The target was holo-[acyl-carrier-protein] synthase from Synergistota, the enzyme that attaches a phosphopantetheine arm to acyl carrier protein. The site lay mostly on its β-strands, and the binder was a helical minibinder of 72 residues.

Target sequence: MIKGIGIDLCDIERMKKAAARAGFVERLFSKNEIAYAGDRADAALHYAAAFAAKEALAKAGGWGLGKMGLDACEVIRTEKGPIFNFSADFQSRLDEEGINQVFLSISHESGMAAAMVVLEG

Starting binder: MKLTKEERAEIAYALAAKKMGKANGVKVNLDLKPELAKIVDEKLKKSNVKIKSAKEFLEFGLKEFKKEAKKD

Predicted structure:
């Protein structure tokens, strides 16, 4: 059963400017997310995509980023595509709400990073 | 009204989400400007495409995003 659907878009150039500010990236992203993005020529794209994914997740659950928490999840890149890794506390919340699967898709085009999230239970 | 690339992409993603929500009886929470929401509602009324699964949603939304973002 579909429990929620969320989408978000993040402007890559806007993220690039924000990411240049001291402390910004460290506040929003995990060490793993930073390490993945920081050694690549397209770092801002990866930050934008990860941010869009977190926003899409928060919208899908109806929580908003504030209630969800910035440390609830991180986006992990695999050979089969992006996935979420959740904190233990947030996984417990998903379990309590009957959410058994979380689907994530990330794409980019023309300066926009886009994410879609589906929650199933 | 003239739509930016960002606005067109938002419409495409919102439409995909609304189609899936409608097909599954799920309320979709979107943060759209009212004028964009009207466009999405109009397109939704005209569409016969049904999106029943997460896989179909992700594939459809991705395809529509890339199509609309490339229109220049």

Target residues I2, I5, I7, L9, F103, M112, A114, M116 and V118 formed a nonpolar surface, bordered by the polar stretch from S107 to S110. All structures and binding outcomes described here came from computational prediction, not measurement. Each step introduced substitutions into the template, meaning the best binder up to that point, and was judged against it.

The first step, V26L+A54L, gave a much lower predicted affinity. In the binder, loop residue V26 had rested against target I2, and A54 in helix 3 against target F103 and V118. The variant could not be placed reliably on the target. Leucine preserved the nonpolar chemistry, so added bulk at one or both positions was a plausible cause.

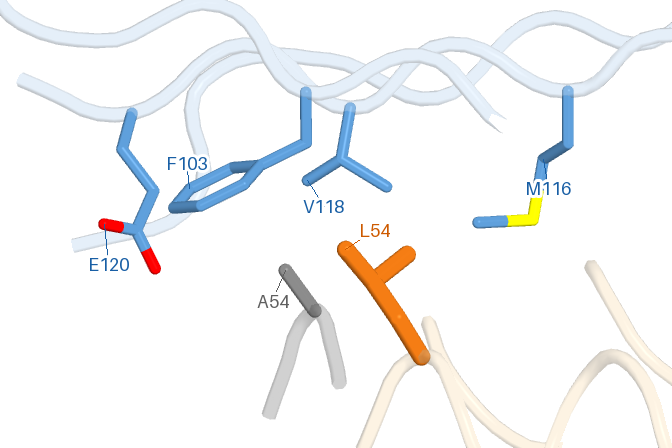
A54L is shown with the old side chain in gray, the new one in orange, and target F103, M116, V118 and E120 in blue. Only one of the repeated predictions is pictured each time, with dashes for its possible hydrogen bonds; the text goes by what most predictions agree on, which may be fewer bonds.

With M20F+A69D, the modelled interaction got weaker. Binder M20 in helix 1 had covered target I2, I5 and V118, while binder A69 touched target E109 and made a backbone hydrogen bond to S110. No dependable arrangement emerged. Either a rigid ring replacing flexible methionine or a negative charge beside target E109 could have been responsible.

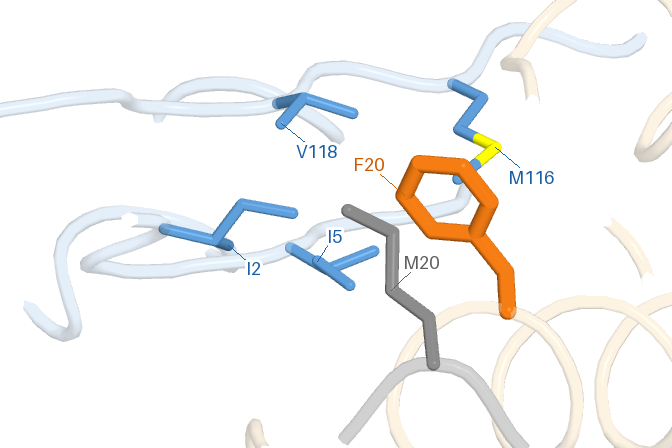
M20F is shown with target I2, I5, M116 and V118.

A17G+L62F left the ranking about the same and was not kept. Binder position 17 only grazed the target with either residue. At position 62, leucine had brushed target S107 and M116, whereas phenylalanine lay against both and reached S105, I106 and A114. Binder K66 gained contact with target E109, but binder F65 lost target S107, so gains and losses may have cancelled.

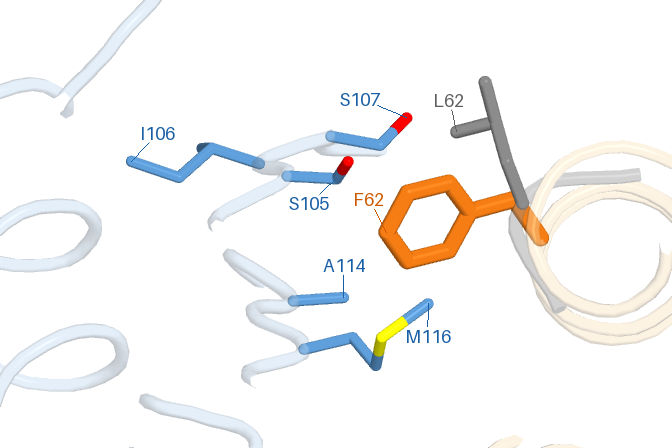
L62F is shown with target S105, I106, S107, A114 and M116.

F65S lowered the predicted affinity. From helix 3, the binder's ring had spanned target S107, H108, E109, M112 and A114, and without it the binding mode was uncertain. Serine was probably too small and polar to cover this patch.

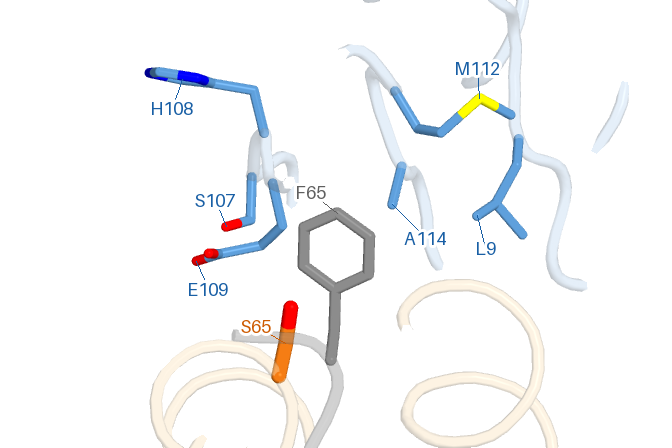
F65S appears with target S107, H108, E109, M112 and A114.

The next step, A17W, ranked far lower. The binder's alanine had sat just within reach of target I5 and I7, and the variant had no well-defined position. Light contact need not imply spare room: the gap beneath helix 1 may have been too narrow for an indole ring.

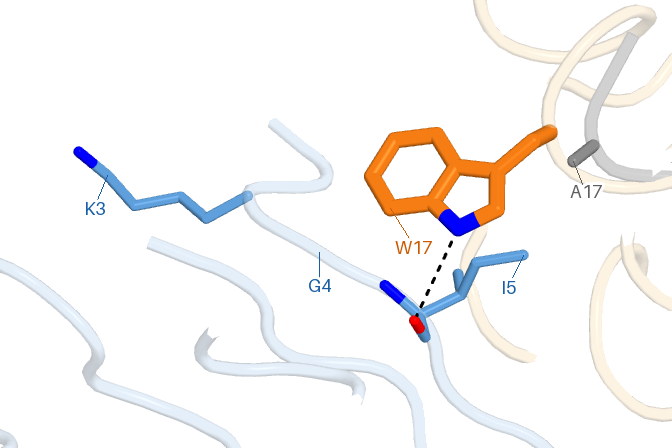
A17W is shown near target K3, G4 and I5, with the old binder laid onto the new pose.

E6D+L30R made the modelled interaction much weaker. Binder E6 had touched target M112 near the like-charged D11, and binder loop residue L30 had covered target I7. Aspartate retained the negative charge, while arginine put a charge where a nonpolar contact had been. The latter seemed more costly, but the complex was uncertain and neither substitution was tested alone.

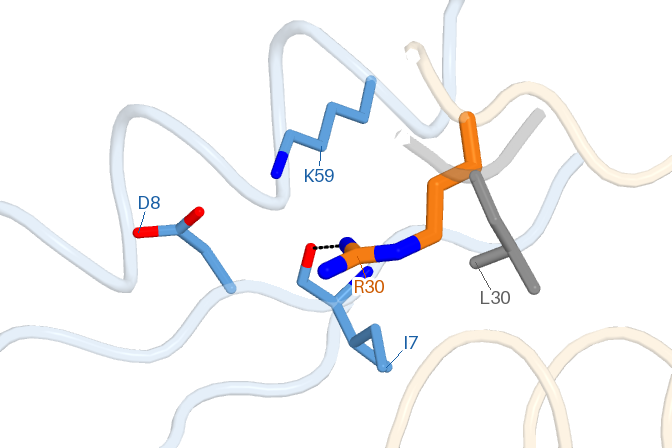
L30R is shown with target I7, D8 and K59.

Predicted affinity fell with K66N. The binder's lysine had only skimmed target S107, H108 and E109, and the variant lacked a reliable placement, so contacts did not explain the result. Asparagine's low helix propensity may have contributed.

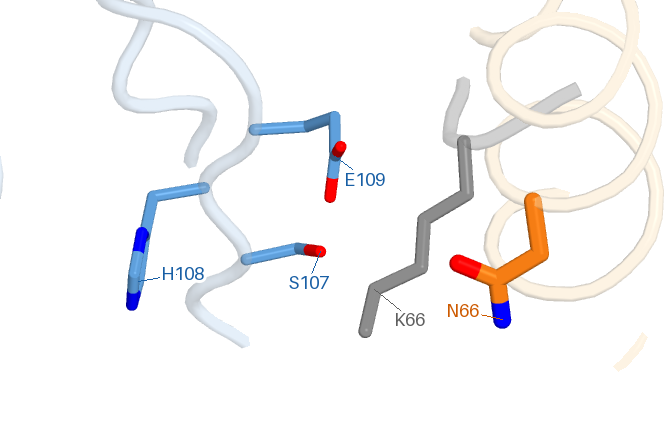
K66N appears with target S107, H108 and E109.

E6R+M20L ranked higher and became the template. Binder R6 kept the contact with target M112, lay against target L9 and hydrogen-bonded to its backbone. The substitution also removed a negative charge near target D11. Binder L20 touched only target I5 in this model, where methionine had also reached I2 and V118. The contacts suggested a benefit from arginine, although the gain belonged to the pair.

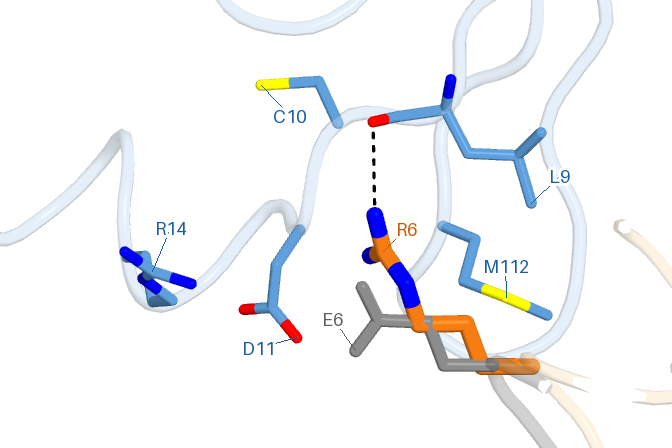
E6R is shown with target L9, C10, D11, R14 and M112.

With V26W, predicted affinity was far lower. Tryptophan kept the binder loop's contact with target I2 and added I5, while binder F65 gained target L9. These additions did not account for the loss; accommodating the large ring may have strained the loop.

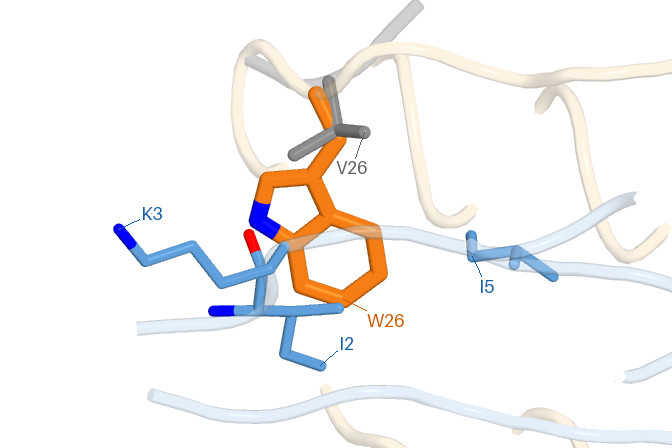
V26W is shown with target I2, K3 and I5.

A69V left the modelled interaction essentially unchanged, and the template kept alanine. Valine preserved the contact with target E109 and the backbone hydrogen bond to S110, and also leaned against that serine. A slightly larger nonpolar side chain thus appeared tolerable, though of no advantage.

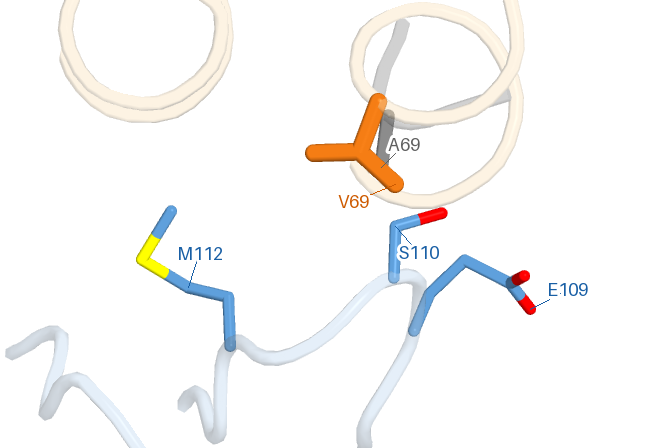
A69V appears with target E109, S110 and M112.

A54L, this time alone, ranked far lower. Leucine met target F103 and V118 as alanine had, but binder L58 lost target S105, while binder F65 gained target L9. The extra volume probably shifted helix 3 on the sheet, which could also have explained the first step.

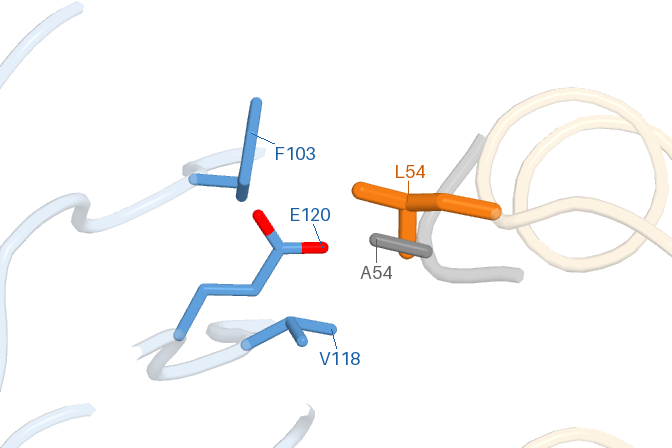
A54L is shown with target F103, V118 and E120.

The modelled interaction weakened with V28L+F65I. Binder position 28 touched target I5 as before. Isoleucine at position 65, however, kept only target E109, giving up S107, H108 and A114, and binder A69 lost its hydrogen bond to target S110. Together with F65S, this suggested a need for the broad ring, although V28L may have shared the cost.

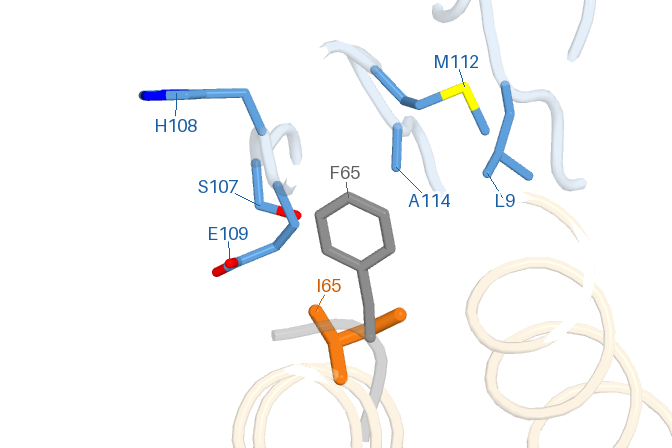
F65I is shown with target S107, H108, E109, M112 and A114.

F57K sharply reduced the predicted affinity. Binder F57 had sat on target I5, M116 and V118, in the middle of the nonpolar surface, and no convincing complex was found with lysine. Burying a charge there without a partner would be expected to be costly.

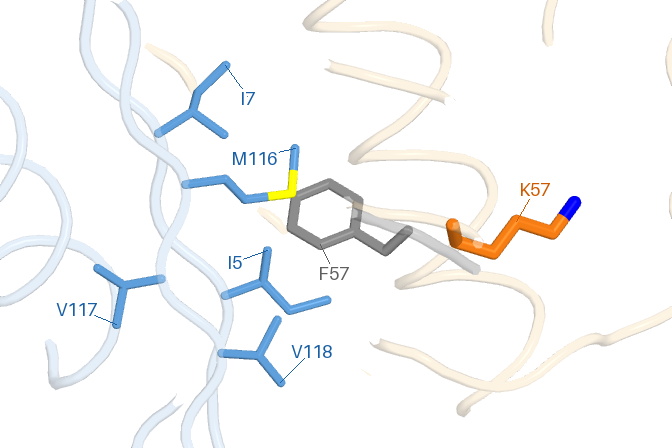
F57K appears with target I5, I7, M116, V117 and V118.

F60Y raised the predicted affinity and was carried forward. Neither ring made a lasting contact with the target, although binder K5 gained one with target M112. The effect was presumably indirect, perhaps through the way the binder's helices settled together.

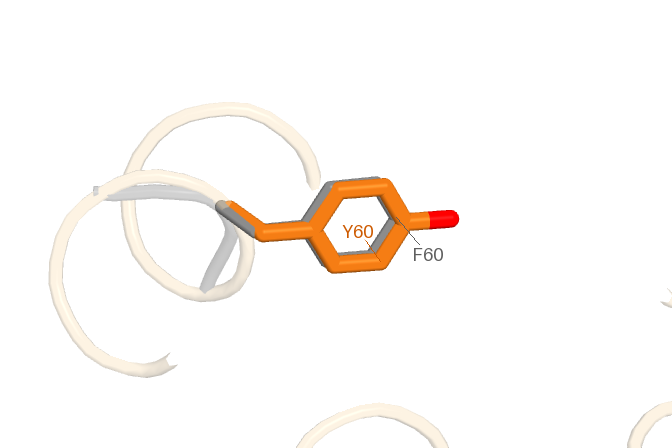
F60Y is shown with no target residue close enough to be drawn.

A69K ranked lower. Lysine did not maintain alanine's contact with target E109 or its hydrogen bond to S110. Binder A9, Y13 and F65 also lost target M112, L9 and A114, respectively. The opposite charge of target E109 yielded no steady salt bridge, and the long side chain seemed instead to loosen this end of the interface.

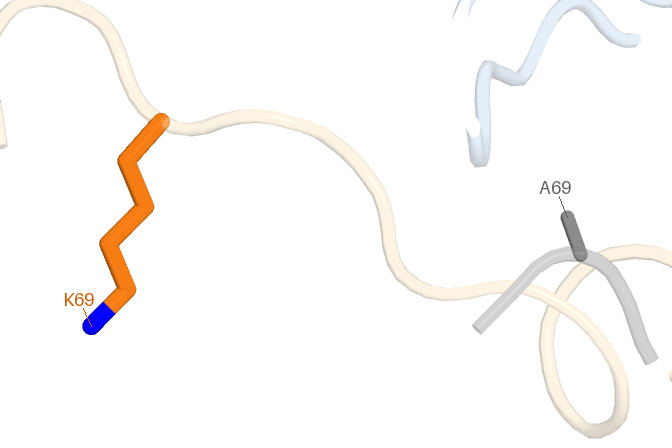
A69K is shown with the old binder laid onto the new pose and no target residue near enough to be drawn.

After G21Y, the modelled interaction was much weaker. The binder's glycine had scarcely reached target I5, whereas tyrosine covered I2 and I5 and hydrogen-bonded to the I5 backbone. Further contacts appeared elsewhere, though binder A9 lost target M112. The contacts did not explain so large a fall, but glycine may have allowed a close fit that the ring disturbed.

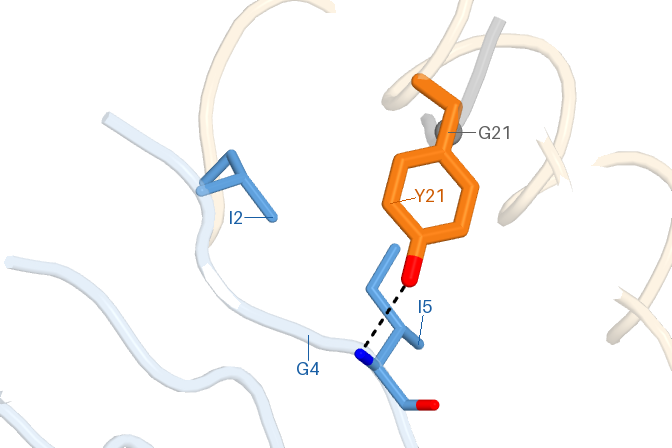
G21Y is shown with target I2, G4 and I5.

Y13L made the modelled interaction much stronger and entered the template. Leucine kept tyrosine's contacts with target I7, L9 and M116 and gave up A114, while binder L62 settled onto target S107 and M116. A smaller side chain with no hydroxyl to bury probably let both helices sit better on the sheet.

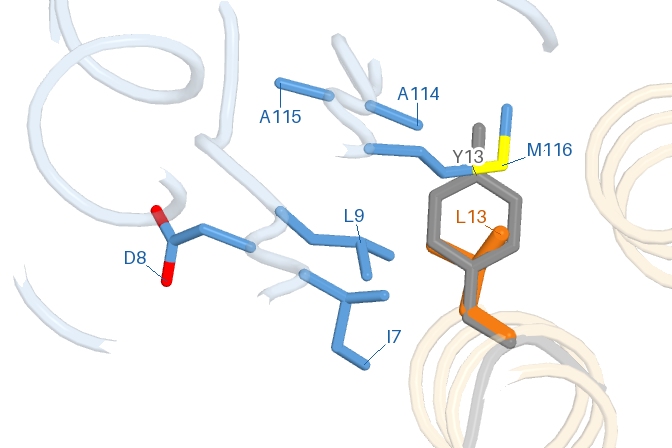
Y13L appears with target I7, L9, A114 and M116.

L20I made no appreciable difference to predicted affinity and was not retained. Both isomers touched target I2 and I5 in these models, although binder L62 lost target M116. The position seemed to accept either branching pattern.

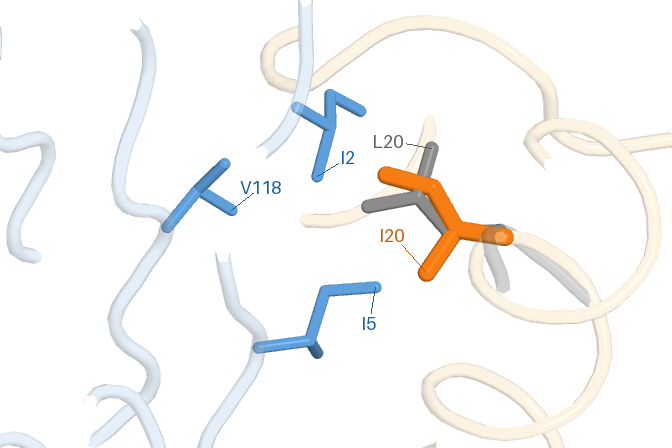
L20I is shown with target I2, I5 and V118.

The best design overall carried E6R+Y13L+M20L+F60Y. It ranked far higher than the start, and its interface was predicted with confidence.

Final binder: MKLTKRERAEIALALAAKKLGKANGVKVNLDLKPELAKIVDEKLKKSNVKIKSAKEFLEYGLKEFKKEAKKD

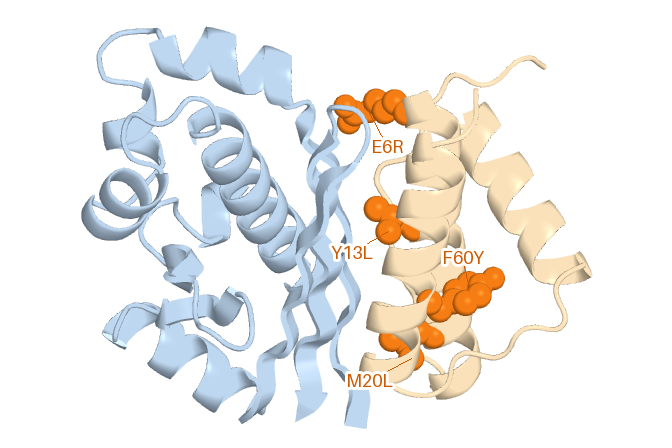
The final complex is shown with the target in pale blue, the binder in pale orange, and side chains that differ from the start as orange spheres.

Against this target, the predictions favored a closely fitted nonpolar face. Binder L13, F57, L58 and L62 covered the sheet around target M116, with leucine much preferred to tyrosine at position 13. Leucine or isoleucine at binder position 20, together with V26, V28 and L30 in the loop, covered target I2, I5 and I7. Along target S107 to M112, the models preferred phenylalanine at binder position 65 and a small residue at 69 that preserved the backbone hydrogen bond. They also favored R6 near target L9 and D11, tested only alongside L20, as well as tyrosine at binder position 60 and lysine over asparagine at 66.

The predictions disfavored added bulk at binder positions 17, 21, 26 and 54, even where it created contacts. They also disfavored removing the ring at 65 and introducing charge at 57, 69 and possibly 30. A side chain sized to its space generally served better than one that simply touched more of the target.